The target is the repressor LexA.

Target sequence: MNNLFYLNPNRQQPLWHPDLQPLFTEADEVVEIPLLGYVSAGQPVDIPEERENVLIPKGMLRKNSYALRVRGYSMVDENIQDGDIIVIEKRETAANGQTVVAMINGEQVTLKRFYIEAEGIRLQPANQAMQPIYLRHEQVQILGIVSGVIRHCQ

Starting minibinder sequence: MSIRVHTLEDLMRLLRRVFPGAELRLYENPEDSRADPEDPPLNPELYTDPRTGRFKGAVKIYLRVRFPSGRVERWLIYVKSSGTVFMFRQF

This is the structural model for those sequences.
């Protein structure tokens, strides 16, 4: 029962065989990363007293990956919804247009799109109802780059 | 409420609800740069039971979403044998 099938009959190389298990299983193709809490629009991240882990596909793993659960709606126009889990690569720098987790004035952690401008940093919500935050370079600490989103469909 | 997906029809019904108004294309290969409107959709006979229409096991499917704004997203969909669906978007 180990026959090869072509998913698209016009293609000669199968990517998946019905009688074989898919490459993704919780044991074979996933890794655990820490889920460190949640991020809200403009609110500090609370770090829970008990650590949780989440499973991600191994191909999503980056150096020093961790996860946060999204609370709120500041990034809905990028289809990052309340309740999603974001996968974050710990980084201290970001490029224009990247979605970042950043700390403002050493106090407030936020999830925004990052832009460098002549006079400083713009942290841009992906939500038409919200205004950007304009900051000097020294007010912003990048905590990581969002490298992926996990959605449990309901 | 958990949604259980056992057929391709179940999956498409879920995806239309998750991405209302978006154009949805399913792919077998993440590197398919020729996601051409003329490309055939996934052939369900390759990974579903022809008697029941249910997936033969867990499946991994790639999804391209085009929103009315023209913005495009690419998702990796895992449908587990239990019918649970996880979706992963890599930036």
């Amino acid at each position: 029962m180990n026959n090869l099938f072509y998913l698209n009959p016009n293609r000669q190389q199968p990517l998946w065989h019905p009688d074989l298990q898919p490459l993704f299983t919780e044991a074979d193709e996933v890794v655990e990363i820490p889920l460190l809490g949640y991020v809200s629009a403009g609110q500090p991240v609370d770090i829970p007293e008990e650590r949780e882990n989440v499973l991600i596909p191994k191909g999503m793993l980056r150096k020093n990956s961790y996860a946060l659960r999204v609370r709120g709606y500041s990034m809905v126009d990028e289809n990052i919804q309340d309740g999603d889990i974001i996968v974050i690569e710990k980084r201290e720098t970001a490029a224009n247009g990247q979605t970042v987790v950043a700390m403002i004035n050493g106090e407030q952690v936020t999830l925004k799109r990052f832009y460098i401008e002549a006079e400083g940093i713009r942290l841009q919500p992906a939500n038409q109802a919200m205004q950007p935050i304009y900051l000097r370079h020294e007010q912003v600490q990048i905590l990581g780059i969002v490298s992926g989103v996990i959605r449990h469909c309901q | 409420m958990s949604i259980r997906v056992h057929t391709l029809e179940d999956l498409m019904r879920l995806l239309r609800r998750v991405f209302p108004g978006a154009e949805l294309r399913l792919y077998e290969n993440p590197e398919d740069s020729r996601a051409d409107p003329e490309d055939p959709p996934l052939n369900p006979e390759l990974y579903t039971d022809p008697r029941t229409g249910r997936f033969k096991g867990a499946v991994k499917i790639y999804l391209r979403v085009r929103f009315p704004s023209g913005r495009v997203e690419r998702w990796l969909i895992y449908v587990k044998s239990s019918g649970t669906v996880f979706m992963f978007r890599q930036f």

All structures here are computer models, and all binding effects are predicted from them rather than measured.

## Trial 1: I3Y

Q: Binder Ile3, in a loop, only grazes target Cys153 and Gln154. What does I3Y do?

A: The substitution is predicted to be tolerated, with no clear change, so the starting design remains the parent sequence, on which the next variant is built. The binder shifts, but Tyr3 makes the same marginal contacts, suggesting that the ring finds little extra surface to cover.

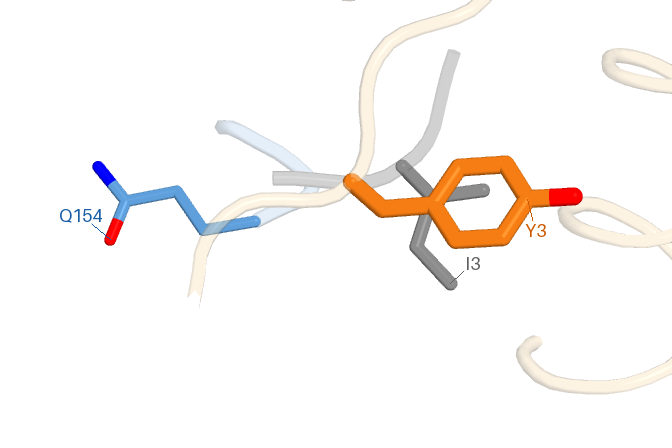
I3Y near target Gln154, with the old side chain in gray, the new one in orange and the target in blue. The close-ups each come from a single predicted structure, whose polar contacts are dashed; the text counts only contacts that most of the models share.

## Trial 2: E73T

Q: In binder strand 3, Glu73 lies against target Asn79 and hydrogen-bonds to it. How does E73T fare?

A: It is predicted to be damaging and is not kept. The variant cannot be placed reliably on the target, so its contacts are unknown. Threonine may be too short to reach Asn79.

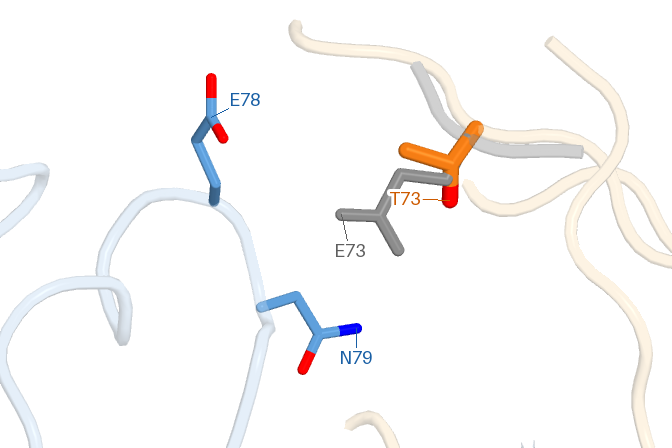
E73T laid onto the parent's pose, with target Glu78 and Asn79.

## Trial 3: V18E

Q: Val18, in binder helix 1, makes only faint contact with target Arg151 and Cys153. What follows from V18E?

A: This change is predicted to be strongly advantageous, and it enters the parent sequence. The binder repositions, Glu18 forms a salt bridge with Arg151 and rests against Cys153, and binder Ser2 meets target Gln154. Placing a longer, negative side chain beside the positive arginine probably explains the gain.

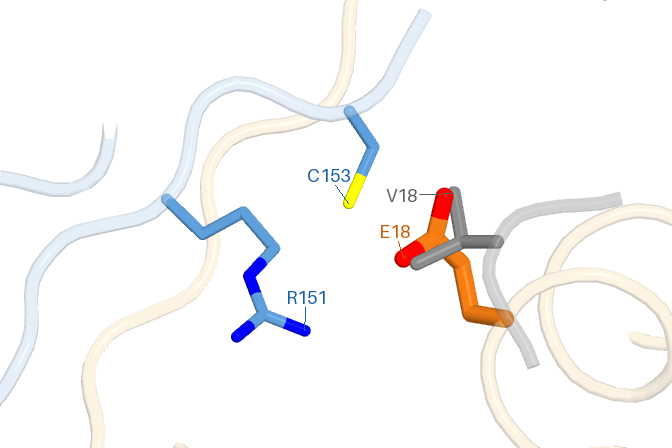
V18E beside target Arg151 and Cys153.

## Trial 4: F88I

Q: Phe88, in binder strand 4, sits against target Pro57, Met60 and Ile150. What is the effect of F88I?

A: Isoleucine is predicted to be tolerated, and the parent sequence keeps Phe88. Despite a shift in pose, Ile88 touches the same residues. This nonpolar patch seems to accept a hydrophobic side chain with or without a ring.

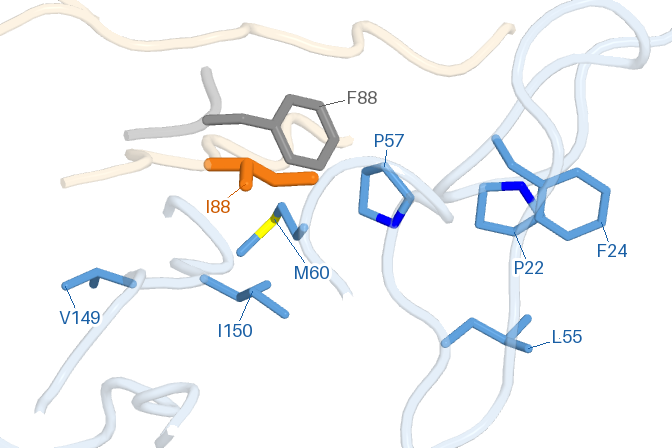
F88I among target residues including Pro57, Met60 and Ile150.

## Trial 5: R89M

Q: Arg89, in binder strand 4, hydrogen-bonds to the backbone of target Glu78, while its own backbone pairs with that of target Val149. What happens with R89M?

A: The substitution is predicted to be damaging and is set aside. Met89 keeps the pairing with Val149 but loses the bond to Glu78. The binder also moves, and its Ser2 leaves target Gln154. A likely cause is that methionine's side chain has no hydrogen-bond donor.

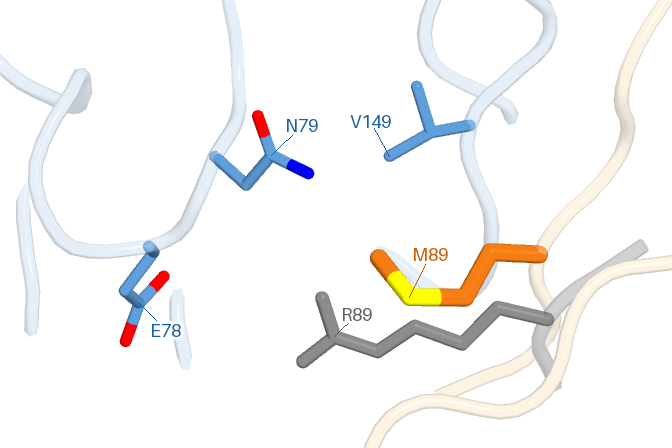
R89M with target Glu78, Asn79 and Val149.

## Trial 6: V85W

Q: Val85, in binder strand 4, nestles against target Cys153, and their backbones are hydrogen-bonded. How does V85W compare?

A: Tryptophan here is predicted to be severely damaging, so Val85 stays. Trp85 still touches Cys153, but the backbone bond is gone. In the altered pose, binder Thr84 reaches target Gln154, while binder Leu14 and Glu18 lose Cys153 and binder Trp75 loses target Val149. The bulky ring probably pries the paired strands apart.

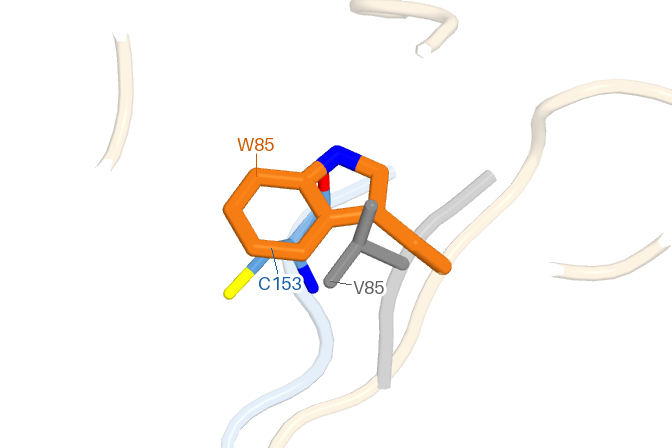
V85W at target Cys153, with the old binder laid onto the new pose.

## Trial 7: R71E

Q: From binder strand 3, Arg71 hydrogen-bonds to the backbone of target Asp77 and leans on target Glu78. What does the charge reversal R71E do?

A: It is predicted to be tolerated, leaving the parent sequence unchanged. The binder resettles with Glu71 against target Ala126 and its Phe91 against target Thr99. Binder Ser2, Trp75 and Gln90 lose contact with target Gln154, Val149 and Gly59, respectively. The gains may offset the losses, or Arg71 may contribute little.

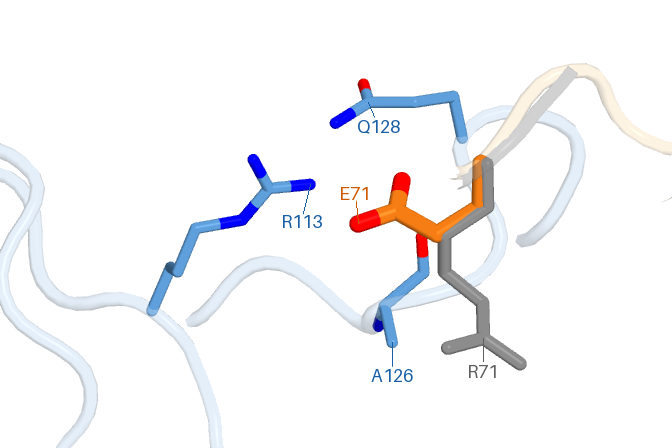
R71E with target Arg113, Ala126 and Gln128, the old binder laid onto the new pose.

## Trial 8: V85N

Q: Binder Val85 offers target Cys153 both nonpolar contact and backbone pairing. What comes of V85N?

A: The polar replacement is predicted to be damaging and is dropped. Asn85 hydrogen-bonds to the backbone of Cys153, but the original pairing and packing disappear, and binder Thr84 leaves target His152. Together with V85W, this suggests that the position suits a small, nonpolar side chain.

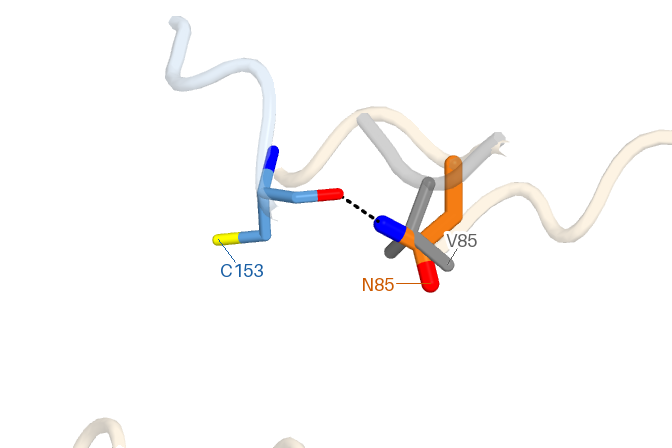
V85N beside target Cys153, with the old binder superimposed on the new pose.

## Trial 9: R89I

Q: Binder Arg89 links strand 4 to the backbones of target Glu78 and Val149. How does R89I fare?

A: Isoleucine is predicted to be severely damaging, and Arg89 is retained. No dependable model of the complex emerges. The new side chain cannot hydrogen-bond to Glu78, and its branching near the backbone might also crowd the site, though there are no contacts to confirm this.

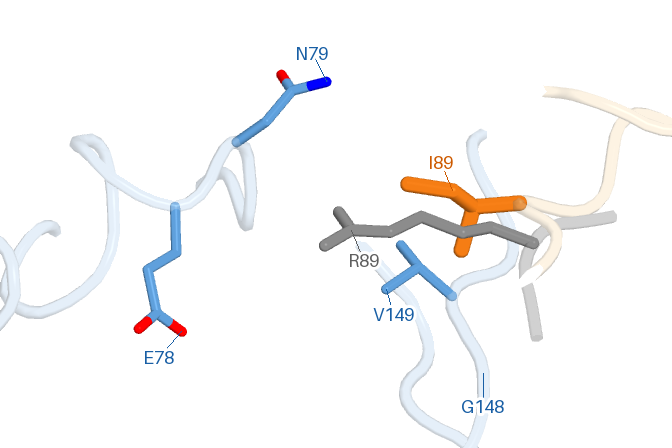
R89I with target Glu78, Asn79, Gly148 and Val149.

## Trial 10: K80L

Q: Lys80, in binder strand 3, has no consistent contact with the target. What does K80L do?

A: The substitution is predicted to be advantageous and joins V18E in the parent sequence. Leu80 settles against target Pro22 and Leu23, although binder Ser2 loses target Gln154. Leucine probably covers this nonpolar surface better than a flexible, charged lysine can.

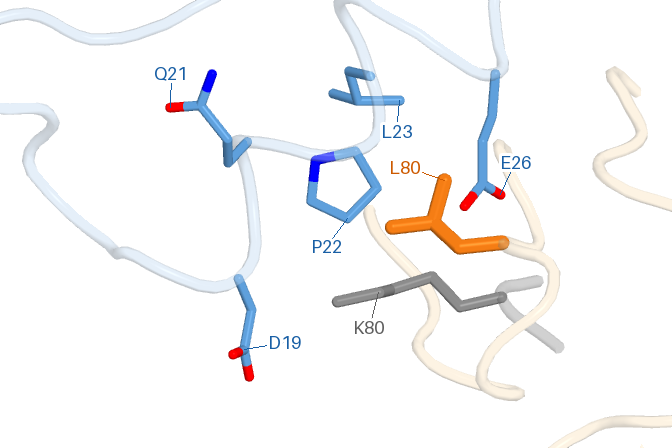
K80L near target Asp19, Gln21, Pro22, Leu23 and Glu26.

## Trial 11: F19L

Q: Phe19, in a binder loop, lightly brushes target Asn79 and Arg151. What is the effect of F19L?

A: Leucine is predicted to be advantageous, and the parent sequence takes it up. Its own contacts remain faint and do not explain the gain. Elsewhere, binder Phe67 now meets target Asn79 and binder Arg89 presses against target Val149, while binder Phe91 loses target Ile80. The smaller residue may help indirectly, by letting others settle.

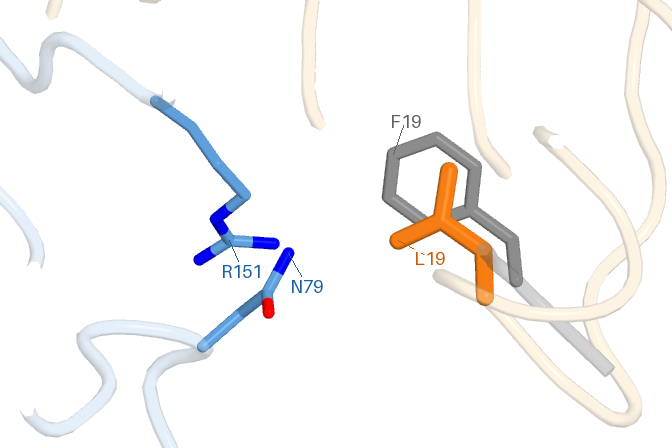
F19L beside target Asn79 and Arg151.

## Trial 12: F86W

Q: In the current parent sequence, Phe86 of binder strand 4 contacts target Trp16, His17, Leu20 and His152. What follows from F86W?

A: The larger ring is predicted to be tolerated, but is not carried forward. Trp86 keeps His152 and trades the other partners for target Leu7, Asn8 and Ile150, while binder Tyr78 gains target Phe24. One set of contacts appears to compensate for the other.

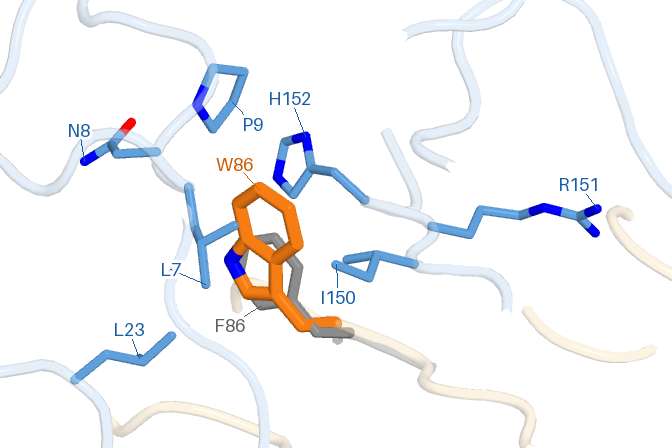
F86W among target residues including Leu7, Asn8, Ile150 and His152.

## Trial 13: F86T

Q: What happens when F86T removes the binder ring that touches target Trp16, His17, Leu20 and His152?

A: This is predicted to be tolerated, and the parent sequence stands. In a shifted pose, Thr86 touches His152 and hydrogen-bonds to it, while binder Thr84 loses that histidine. The new polar bond may make up for the lost ring contacts.

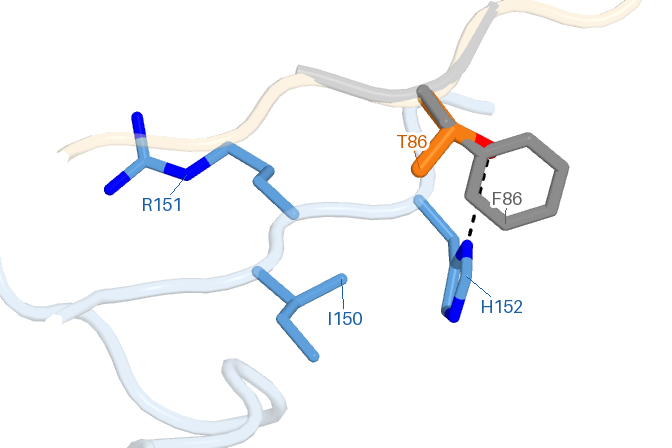
F86T with target Ile150, Arg151 and His152, the old binder laid onto the new pose.

## Trial 14: R71N

Q: Binder Arg71 bonds to the backbone of target Asp77 and lies along target Glu78. How does R71N compare?

A: Asparagine is predicted to be tolerated, and the parent sequence keeps Arg71. Asn71 makes no lasting contact with the target. Taken with R71E, this suggests that the arginine's interactions are dispensable, perhaps because water replaces them easily.

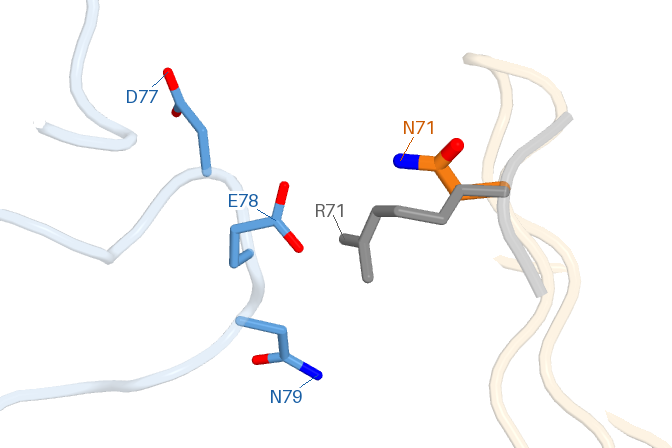
R71N near target Asp77, Glu78 and Asn79.

## Trial 15: R89K

Q: Binder Arg89 now rests against target Val149, besides bonding to its backbone and that of target Glu78. What does R89K do?

A: The swap is predicted to be damaging and is not adopted. Lys89 preserves the interactions with Val149 but not the bond to Glu78. Positive charge alone seems insufficient, since lysine lacks the reach and hydrogen-bonding geometry of arginine's guanidinium group.

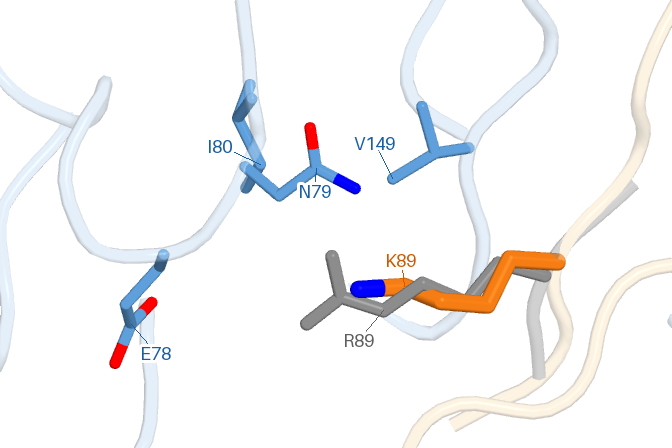
R89K with target Glu78, Asn79, Ile80 and Val149.

## Trial 16: R89M

Q: With K80L and F19L present, binder Arg89 still engages target Glu78 and Val149. How does R89M fare in this background?

A: Once again it is predicted to be damaging, and Arg89 stays. Met89 retains only the backbone pairing with Val149. The recurring loss of the bond to Glu78 points to that interaction as a likely reason arginine is preferred.

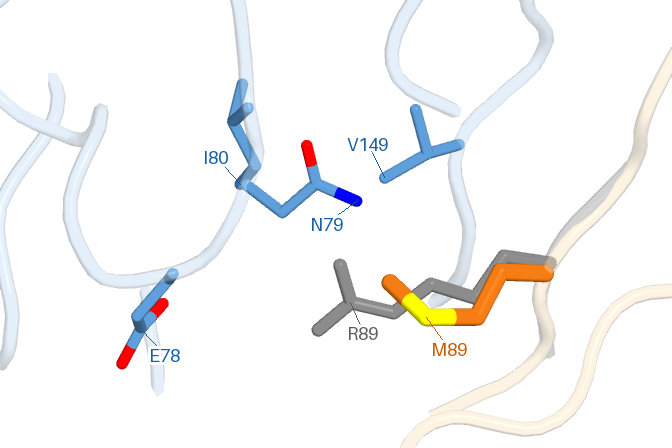
R89M beside target Glu78, Asn79, Ile80 and Val149.

## Trial 17: F86R

Q: Binder Phe86 lies among target Trp16, His17, Leu20 and His152. What is the effect of F86R?

A: Arginine is predicted to be damaging, so the parent sequence is unchanged. Arg86 touches only His152. The pose moves, and binder Tyr78 gains a hydrogen bond to target Asp28, but binder Leu76, Thr84 and Arg89 lose their packing against target Pro57, His152 and Val149, respectively. Because threonine is tolerated, the cause is probably arginine's charge or length, beyond simple loss of the ring.

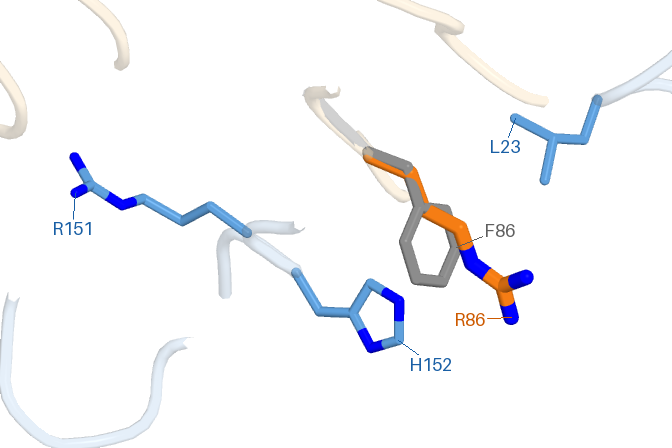
F86R with target Leu23, Arg151 and His152, the old binder laid onto the new pose.

## What the predictions favor

The best design in the series carries V18E, K80L and F19L, which together are predicted to be strongly advantageous relative to the start.

Final sequence: MSIRVHTLEDLMRLLRRELPGAELRLYENPEDSRADPEDPPLNPELYTDPRTGRFKGAVKIYLRVRFPSGRVERWLIYVLSSGTVFMFRQF

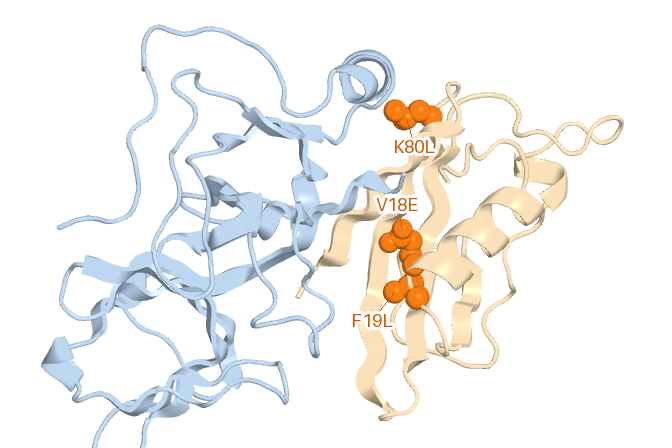
The whole final complex, with the target in pale blue, the binder in pale orange and side chains that differ from the start as orange spheres.

The predictions favor a binder that pairs edge to edge with the target's C-terminal strand. Binder Val85, Met87, Arg89 and Phe91 make backbone hydrogen bonds with target Cys153, Arg151, Val149 and Ser147, respectively. Along this stretch, position 85 does best with small, nonpolar valine, and position 89 with arginine, which reaches the backbone of target Glu78. Position 88 accepts phenylalanine or isoleucine against target Pro57, Met60 and Ile150, and position 86 accepts an aromatic residue or threonine beside target His152.

Around that strand, the models prefer glutamate at binder position 73 for target Asn79, leucine at 80 for the surface around target Leu23, and leucine at 19, probably for indirect reasons. They also favor glutamate at 18, near target Arg151 and Cys153, although the final model retains only its contact with Cys153, so the salt bridge may not be the whole explanation. Binder positions 3 and 71 appear indifferent to the substitutions tried.

The predictions argue against a bulky or polar residue at binder position 85, shortening Glu73 to threonine, placing arginine at 86, and replacing Arg89, even with lysine.